Mutating a nanobody against a Polymorphobacter toxin

Target, a Polymorphobacter toxin or possibly one domain of it: MTRYILSPLARADLDNIWEHTTKRWDDDQAETYLRMIQAAIDAVAANPRLGRLYDKVRAGYRRYRAGSHLIMYRETSDAIDIVRVLHEKMDIGSHLPDLS

Starting nanobody (VHH): QVKLQESGGGLVQPGESLTLSCAVSVRGSRSYILGWYRQAPGKQREMVASIAGDGSTNYLDSVKGRFTVSRDNTKNTVKLQMNSLKPEDTAIYYCNARHPFTILRRDYWGQGTQVTVSS

Predicted starting complex, target first:
């Protein structure tokens, strides 16, 4: 079974989503949204090909929609690397780090 | 911003009681697992008691029946009632908050409060 790793940037993205959703919505709504994101990450970890290739900008990256956010990830030899979780309105290419 | 502040530590005799309290300042605190850890000099930090948002609890075996954890989501506090204290309970006690979702799992810690049980 493929496991996933949250990059430091992806972890910060998720913290920010939690903070924003708890400011704007009640706690139950925020929890439901984050539970959906958790489920989406679990899904791409179980089946890495669920996300669409994002090869126009970065070879090897895939993207998978979770609500209003896109999970940006890549396969490594041992795991799925969750690199960012970005709002769909953002310029995705400018927010993907150089991974070397 | 998550902030945890402990109070209630002190010096007591064996067999006495103390109540530790922790003020938890975090949005959505109702969803967090709150708990108490302790660390004696030269020892690893160990979980003493935890309480989830639904009220379910877990305890270190050596404190079961003596310690009780509780939370008040209205006041955003978690408390540890420590009865029948023993010298081996001497430690710095830390409040902890952790979200159960793997993607949000980060431990937040207070600065600690000293509990000393005289021998």
């Amino acid at each position: 079974m493929t496991r996933y790793i949250l990059s430091p940037l992806a972890r910060a993205d998720l913290d920010n989503i939690w903070e924003h959703t708890t400011k704007r919505w009640d706690d139950d709504q925020a929890e439901t949204y984050l539970r959906m994101i958790q489920a989406a990450i679990d899904a791409v970890a179980a089946n890495p090909r669920l996300g669409r290739l994002y090869d126009k900008v970065r070879a090897g990256y895939r993207r998978y929609r979770a609500g209003s956010h896109l999970i940006m990830y890549r396969e490594t030899s041992d795991a799925i690397d969750i690199v960012r979780v970005l709002h769909e309105k953002m310029d995705i290419g400018s927010h993907l780090p150089d991974l070397s | 911003q998550v902030k945890l502040q402990e109070s209630g530590g002190g010096l007591v005799q064996p067999g006495e009681s103390l109540t530790l309290s922790c003020a938890v300042s975090v949005r959505g605190s109702r969803s967090y697992i709150l708990g108490w850890y302790r660390q004696a000099p030269g020892k690893q930090r160990e979980m003493v008691a935890s309480i989830a948002g639904d009220g379910s609890t877990n305890y270190l075996d050596s404190v079961k029946g003596r310690f009780t954890v509780s939370r008040d989501n209205t006041k955003n506090t978690v408390k540890l009632q420590m009865n029948s204290l023993k010298p081996e309970d001497t430690a710095i006690y830390y409040c902890n908050a952790r979200h159960p979702f793997t993607i949000l799992r980060r431990d937040y810690w207070g600065q600690g409060t000293q509990v000393t049980v005289s021998s």

The site lay mostly on helices of the target, with Y4 and L6 contributed by strand. It combined hydrophobic target residues (L6, L14, W18, L34, I37, I41) with polar and charged ones, including R11, D15, D27, D28, E31, R35 and Q38. The nanobody approached through CDR1 and CDR3. Numbering is sequential along each chain and follows no antibody scheme.

All structures and binding outcomes here were computed, and none was measured. Each candidate was made from, and compared with, the baseline, meaning the best design up to that point. Mutations always refer to the nanobody.

Candidate 1. L104->I changed a CDR3 leucine that rested against target L14, W18 and L34. Predicted affinity decreased, and the mutation was dropped. The complex could not be modelled reliably, so no new contacts could be assigned. Isoleucine is as hydrophobic as leucine but branches closer to the backbone, which suggests that shape mattered in this patch.

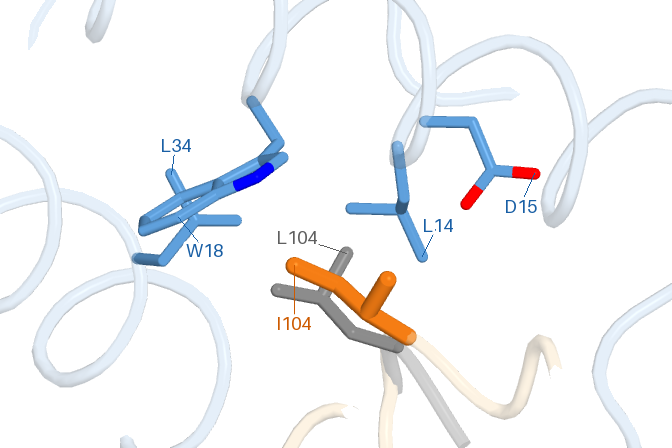
L104->I near target L14, W18 and L34, with the old side chain in gray, the new one in orange and target residues in blue. These views use one predicted model apiece and draw its polar contacts as dashes; only those that persist from model to model count as bonds in the text.

Candidate 2. I103->R replaced the neighbouring CDR3 residue, which contacted target L6, L14, I37 and Q38 and hydrogen-bonded to Q38 through the backbone. This was predicted to weaken binding greatly and was discarded. No dependable binding mode emerged. A long, charged side chain probably could not shed its water to sit among these largely nonpolar residues.

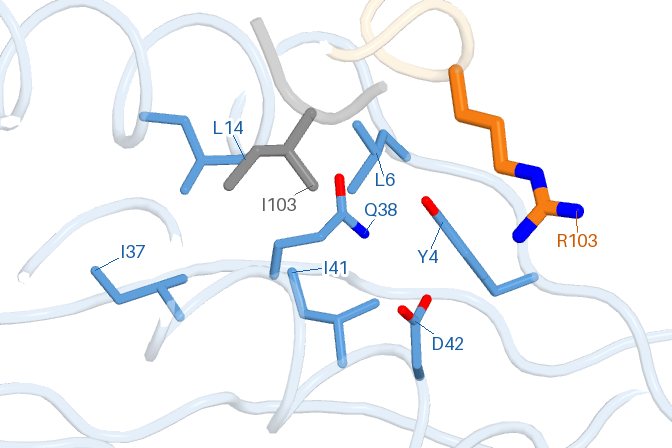
I103->R, overlaid on the baseline pose, with target L6, L14, I37 and Q38.

Candidate 3. R27->F + F101->W altered both loops. In CDR1, R27 had leaned on target T22 and K23, while F101 in CDR3 had lain against target E31, L34 and R35. The calculation disfavored the pair, and the baseline stayed. The nanobody's placement became uncertain. Either the loss of a flexible, charged arginine or the extra bulk of tryptophan could have been responsible.

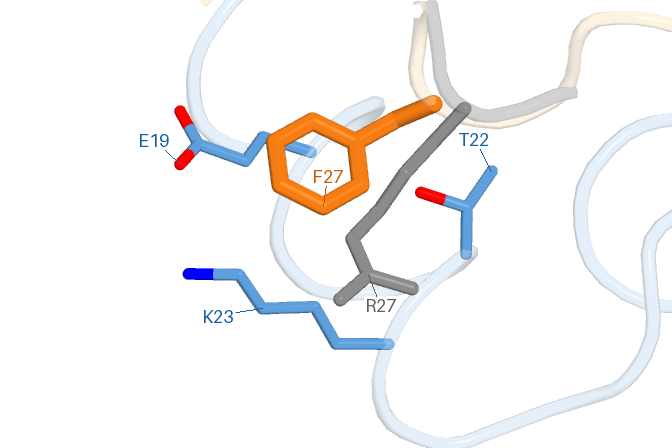
R27->F with target E19, T22 and K23.

Candidate 4. F101->Y added a hydroxyl to the ring lying against target E31, L34 and R35. It was expected to reduce affinity and was not kept. No trustworthy model of the complex resulted. Tyrosine is slightly longer and more polar than phenylalanine, and the position may have had little room for a larger group.

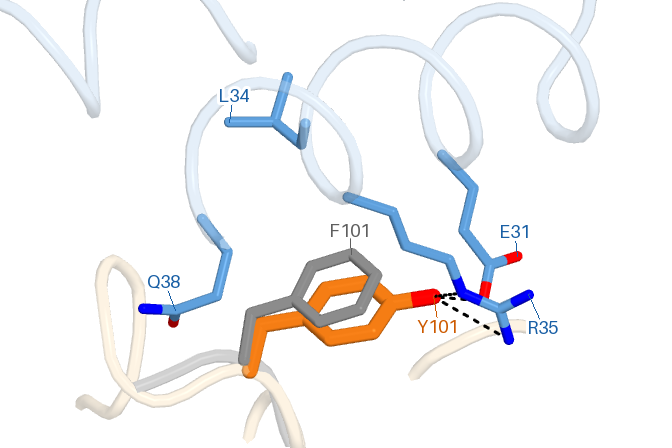
F101->Y with target E31, L34, R35 and Q38.

Candidate 5. S31->V + F101->Y combined that tyrosine with a change to the CDR1 serine that hydrogen-bonded to target E31. The candidate was inferior by the score and was set aside. Its pose was again unresolved. Valine cannot make serine's side-chain hydrogen bond, but the tyrosine had already been disfavored alone, so valine's own effect remained unknown.

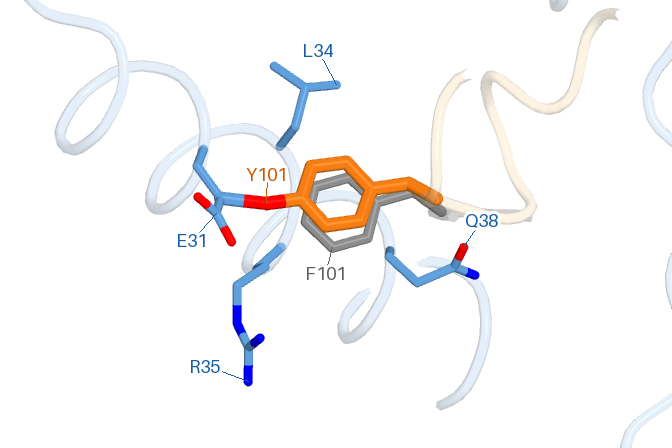
F101->Y, one of this candidate's two mutations, beside target E31, L34, R35 and Q38.

Candidate 6. T102->N changed a CDR3 residue whose contact was a backbone hydrogen bond to target Q38. Predicted affinity was about the same, and the baseline was retained. The asparagine only grazed target Y4 and Q38, and the hydrogen bond was no longer seen. That bond may have contributed little, or its loss may have been offset.

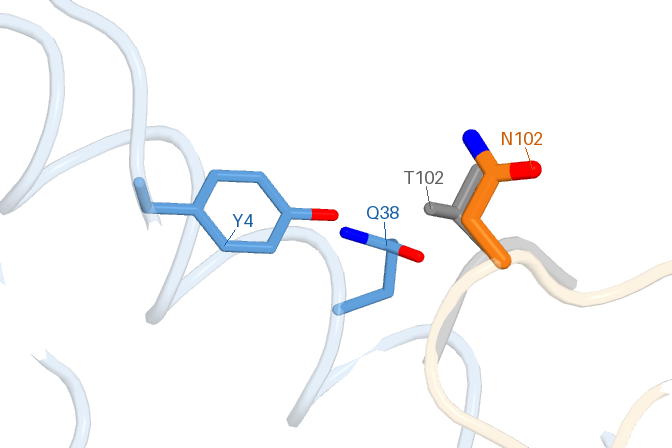
T102->N with target Y4 and Q38.

Candidate 7. R106->W replaced a CDR3 arginine that lay against target D15 and formed a salt bridge with it. Binding was predicted to weaken, so the mutation was dropped. The new contacts could not be established. A bulky aromatic ring may have fitted poorly beside the aspartate, although this candidate could not separate added bulk from lost charge.

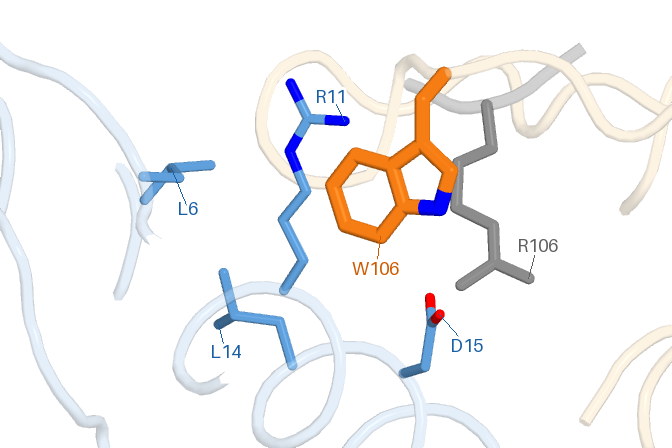
R106->W with target L6, R11, L14 and D15.

Candidate 8. F101->V + R106->Q shrank the side chain against target E31, L34 and R35 and neutralized the partner of target D15. The pair was expected to enhance affinity and became the baseline. V101 kept contact with target R35, while Q106 had no lasting contact with the target. The salt bridge was therefore dispensable in this combination. A smaller residue at 101 may have let the loop settle better, consistent with the results for larger rings, but neither mutation was tested alone.

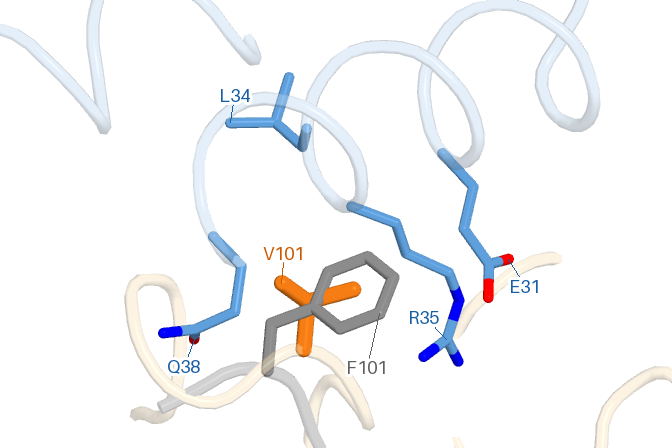
F101->V with target E31, L34, R35 and Q38.

Candidate 9. G28->F put a large ring on a CDR1 glycine that only brushed target W18, T22 and D27. Predicted affinity fell, and glycine stayed. The calculation did not settle on a binding mode. Glycine permits close approach and backbone angles that other residues resist, and the loop may have needed either property.

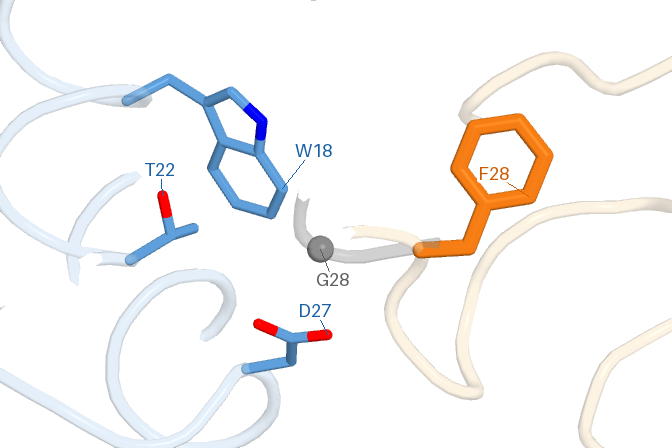
G28->F with target W18, T22 and D27.

Candidate 10. H99->L + R105->Q changed two CDR3 residues: H99 rested on target W18, and R105 had marginal contact with target R11. This combination was disfavored by the calculation and discarded. The modelled interface was too uncertain to interpret. Leucine may have matched the tryptophan less well than histidine's flat ring, but the glutamine could also have caused the loss.

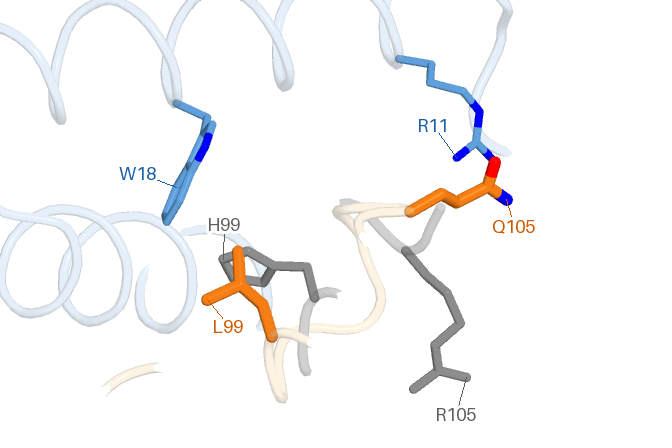
H99->L + R105->Q with target R11 and W18.

Candidate 11. G28->D + R30->N changed the glycine near target W18, T22 and D27, along with the CDR1 arginine that formed a salt bridge to target D28. A large drop in affinity was predicted, and neither mutation was kept. No reliable pose was obtained. The pair made CDR1 more negative next to target D27 and D28, so repulsion was plausible, as was strain from losing the glycine.

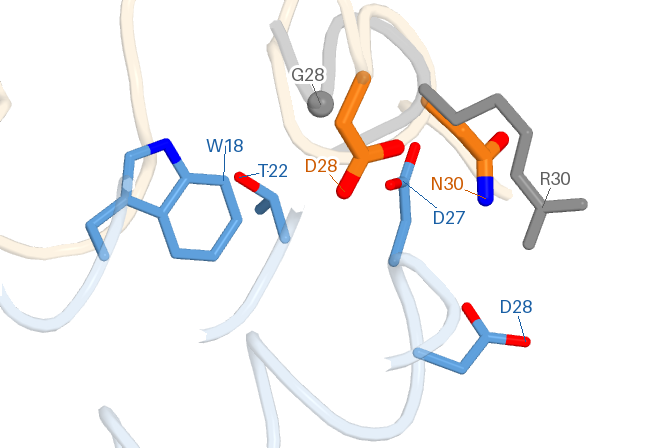
G28->D + R30->N, overlaid on the baseline pose, with target W18, T22, D27 and D28.

Candidate 12. P100->S replaced a CDR3 proline that made only glancing contact with target E31 and R35. It was predicted to strengthen binding greatly and was carried forward. S100 hydrogen-bonded to target R35, and the nanobody's I103 gained contact with target Y4. Serine offered a polar partner for the arginine, and removing the rigid proline ring may also have let the loop seat I103 more fully.

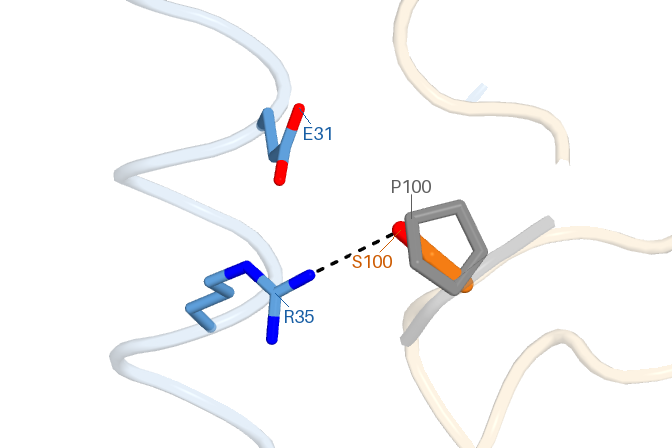
P100->S with target E31 and R35.

Candidate 13. S29->F enlarged a CDR1 residue that just reached target D27. The candidate was superior by the score and became the baseline. F29 likewise made only slight contact with target D27, so the contacts did not explain the gain. An effect on the loop's own conformation was possible.

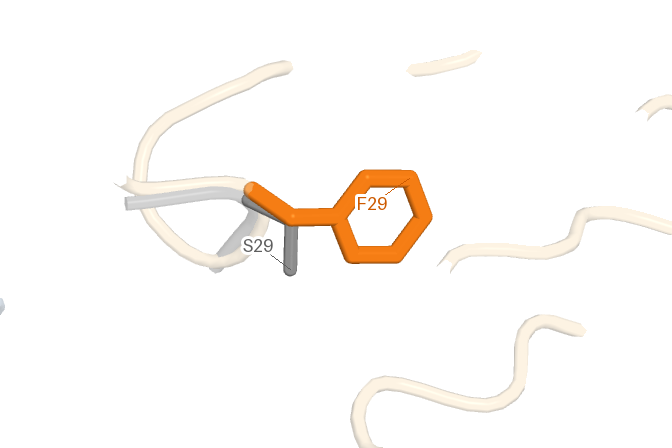
Close-up of S29->F, with no target residue near enough to be drawn.

Candidate 14. G28->K + S100->G changed the glycine bordering target W18, T22 and D27 and the serine bonded to target R35. Predicted affinity decreased sharply, and both were rejected. K28 contacted target D27 and formed a salt bridge with target D28, while G100 lost the hydrogen bond. The nanobody's R27 left target T22 and K23 for a salt bridge with target D27, and its S31 lost contact with target W18. Its V101 gained contact with target L34, and its T102 gained a hydrogen bond to target Q38. These additions apparently could not repay the rearranged CDR1 and the missing serine, whose separate costs were unknown.

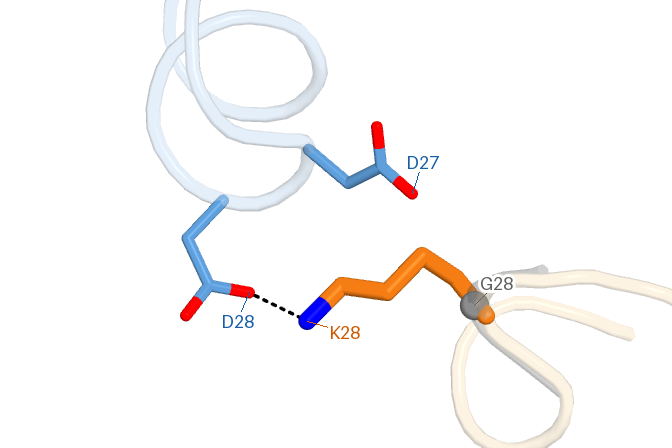
G28->K with target D27 and D28, the baseline nanobody overlaid on the new pose.

Candidate 15. S31->G removed a side chain that sat against target W18 and hydrogen-bonded to target E31. The calculation strongly disfavored it, and serine was retained. G31 kept only a faint contact with target E31, and the nanobody's T102 lost its backbone hydrogen bond to target Q38. The serine probably served as an anchor whose influence extended to CDR3.

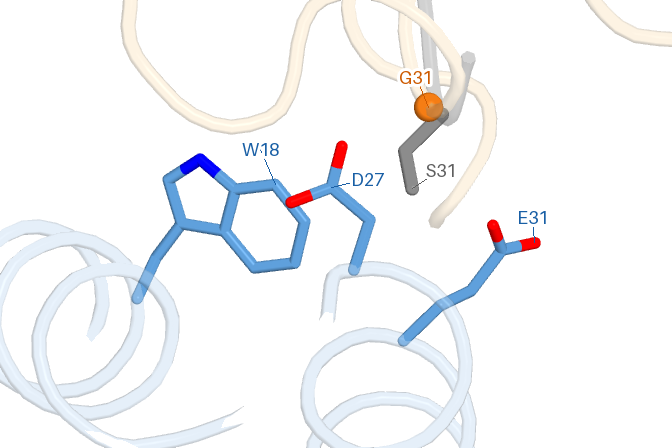
S31->G with target W18, D27 and E31.

Candidate 16. T102->Q lengthened the residue whose backbone bonded to target Q38. Affinity was expected to be essentially unchanged, so threonine stayed. Q102 preserved the backbone bond. Together with the asparagine result, this suggested that the choice among these polar side chains mattered little.

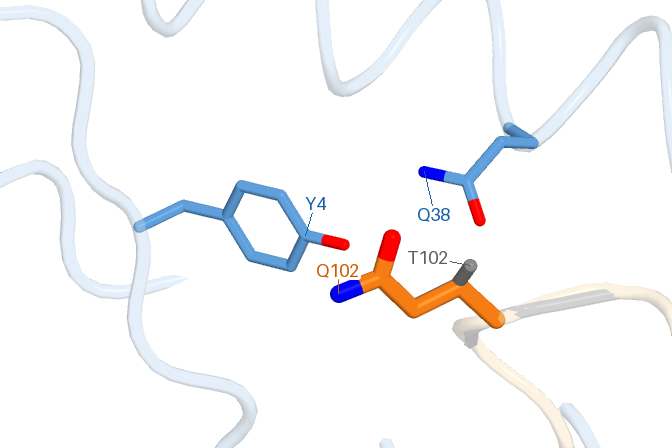
T102->Q with target Y4 and Q38.

Candidate 17. S31->T added a methyl group to the serine contacting target W18 and bonded to target E31. It was predicted to weaken binding and was not adopted. T31 touched both residues but made no hydrogen bond, and the nanobody's Y32 no longer packed against target W18. The branch may have misdirected the hydroxyl and disturbed its neighbour.

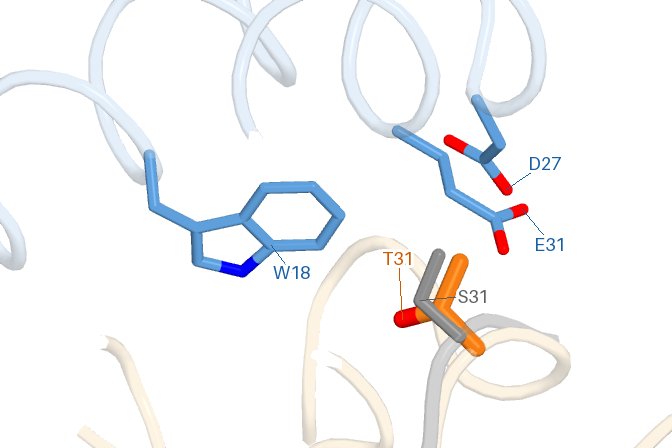
S31->T with target W18, D27 and E31.

Candidate 18. G28->N placed a neutral polar side chain on the glycine skirting target W18, T22 and D27. The result was far inferior by the score, and the baseline held. N28 lay against target D27. The nanobody's R27 lost target K23 but bonded to the backbone of target T22 and formed a salt bridge with target D27, and its V101 reached target L34. Meanwhile its Y32 lost both its hydrogen bond and its packing with target W18. Every candidate with a side chain at 28 had been disfavored, whatever the charge, suggesting that glycine maintained the shape of CDR1.

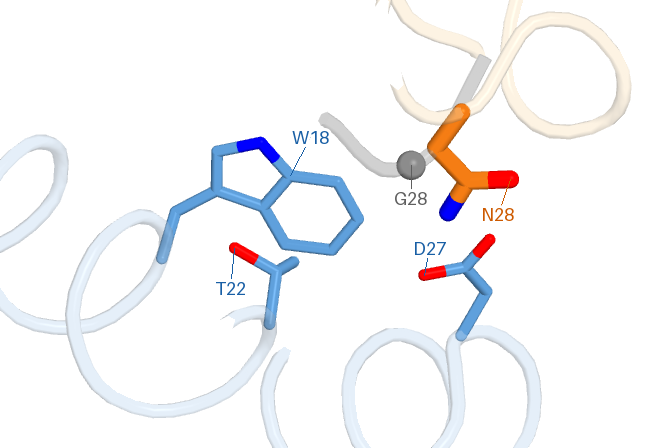
G28->N with target W18, T22 and D27.

Candidate 19. S31->N exchanged the serine contacting target W18 and E31 for a larger hydrogen-bonding residue. This was expected to reduce affinity substantially and was discarded. N31 kept both the W18 contact and the hydrogen bond to E31. However, the nanobody lost Y32's packing against target W18, T102's backbone bond to target Q38 and I103's contact with target Y4. The bond alone was evidently insufficient, and serine's small size probably let both loops sit properly.

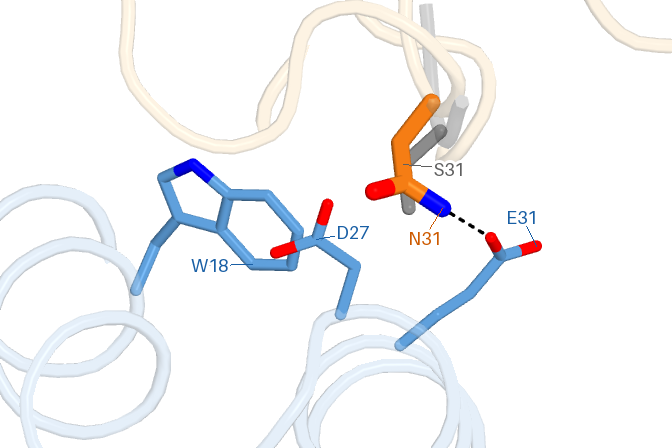
S31->N with target W18, D27 and E31.

The best design overall was candidate 13, carrying S29->F + P100->S + F101->V + R106->Q. Its predicted affinity was far above that of the starting nanobody, and its interface was modelled with confidence.

Final nanobody: QVKLQESGGGLVQPGESLTLSCAVSVRGFRSYILGWYRQAPGKQREMVASIAGDGSTNYLDSVKGRFTVSRDNTKNTVKLQMNSLKPEDTAIYYCNARHSVTILRQDYWGQGTQVTVSS

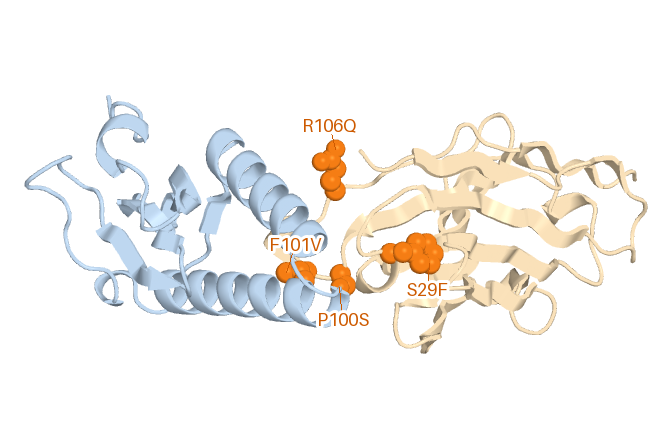
The whole final complex, with the target in pale blue, the nanobody in pale orange and side chains that differ from the start as orange spheres.

The predictions favored a binder with an aliphatic core in CDR3. I103 covered target Y4, L6, L14, I37, Q38 and I41, and L104 met target L14, W18 and L34. Backbone hydrogen bonds flanked this core, from T102 and I103 to target Q38 and from L104 and R105 to target R11. Beside target R35, the predictions favored a small hydrogen-bonding serine at 100 and, in combination with Q106, a compact valine at 101. Position 102 tolerated the polar residues tried.

Target W18 was the other focus, surrounded by the nanobody's S31, Y32 and H99. Serine fitted best at 31, where it also bonded to target E31. In the rest of CDR1, R27 rested on target T22 and K23, and the predictions favored glycine at 28 and, for unclear reasons, phenylalanine at 29.

The calculations argued against arginine at 103, isoleucine at 104, rings larger than phenylalanine at 101, tryptophan at 106, a side chain at 28, and either enlarging or removing the side chain at 31. Salt bridges were a poor guide to predicted affinity: one was lost in a favored candidate, and new ones appeared in strongly disfavored candidates that disturbed the contacts with target W18.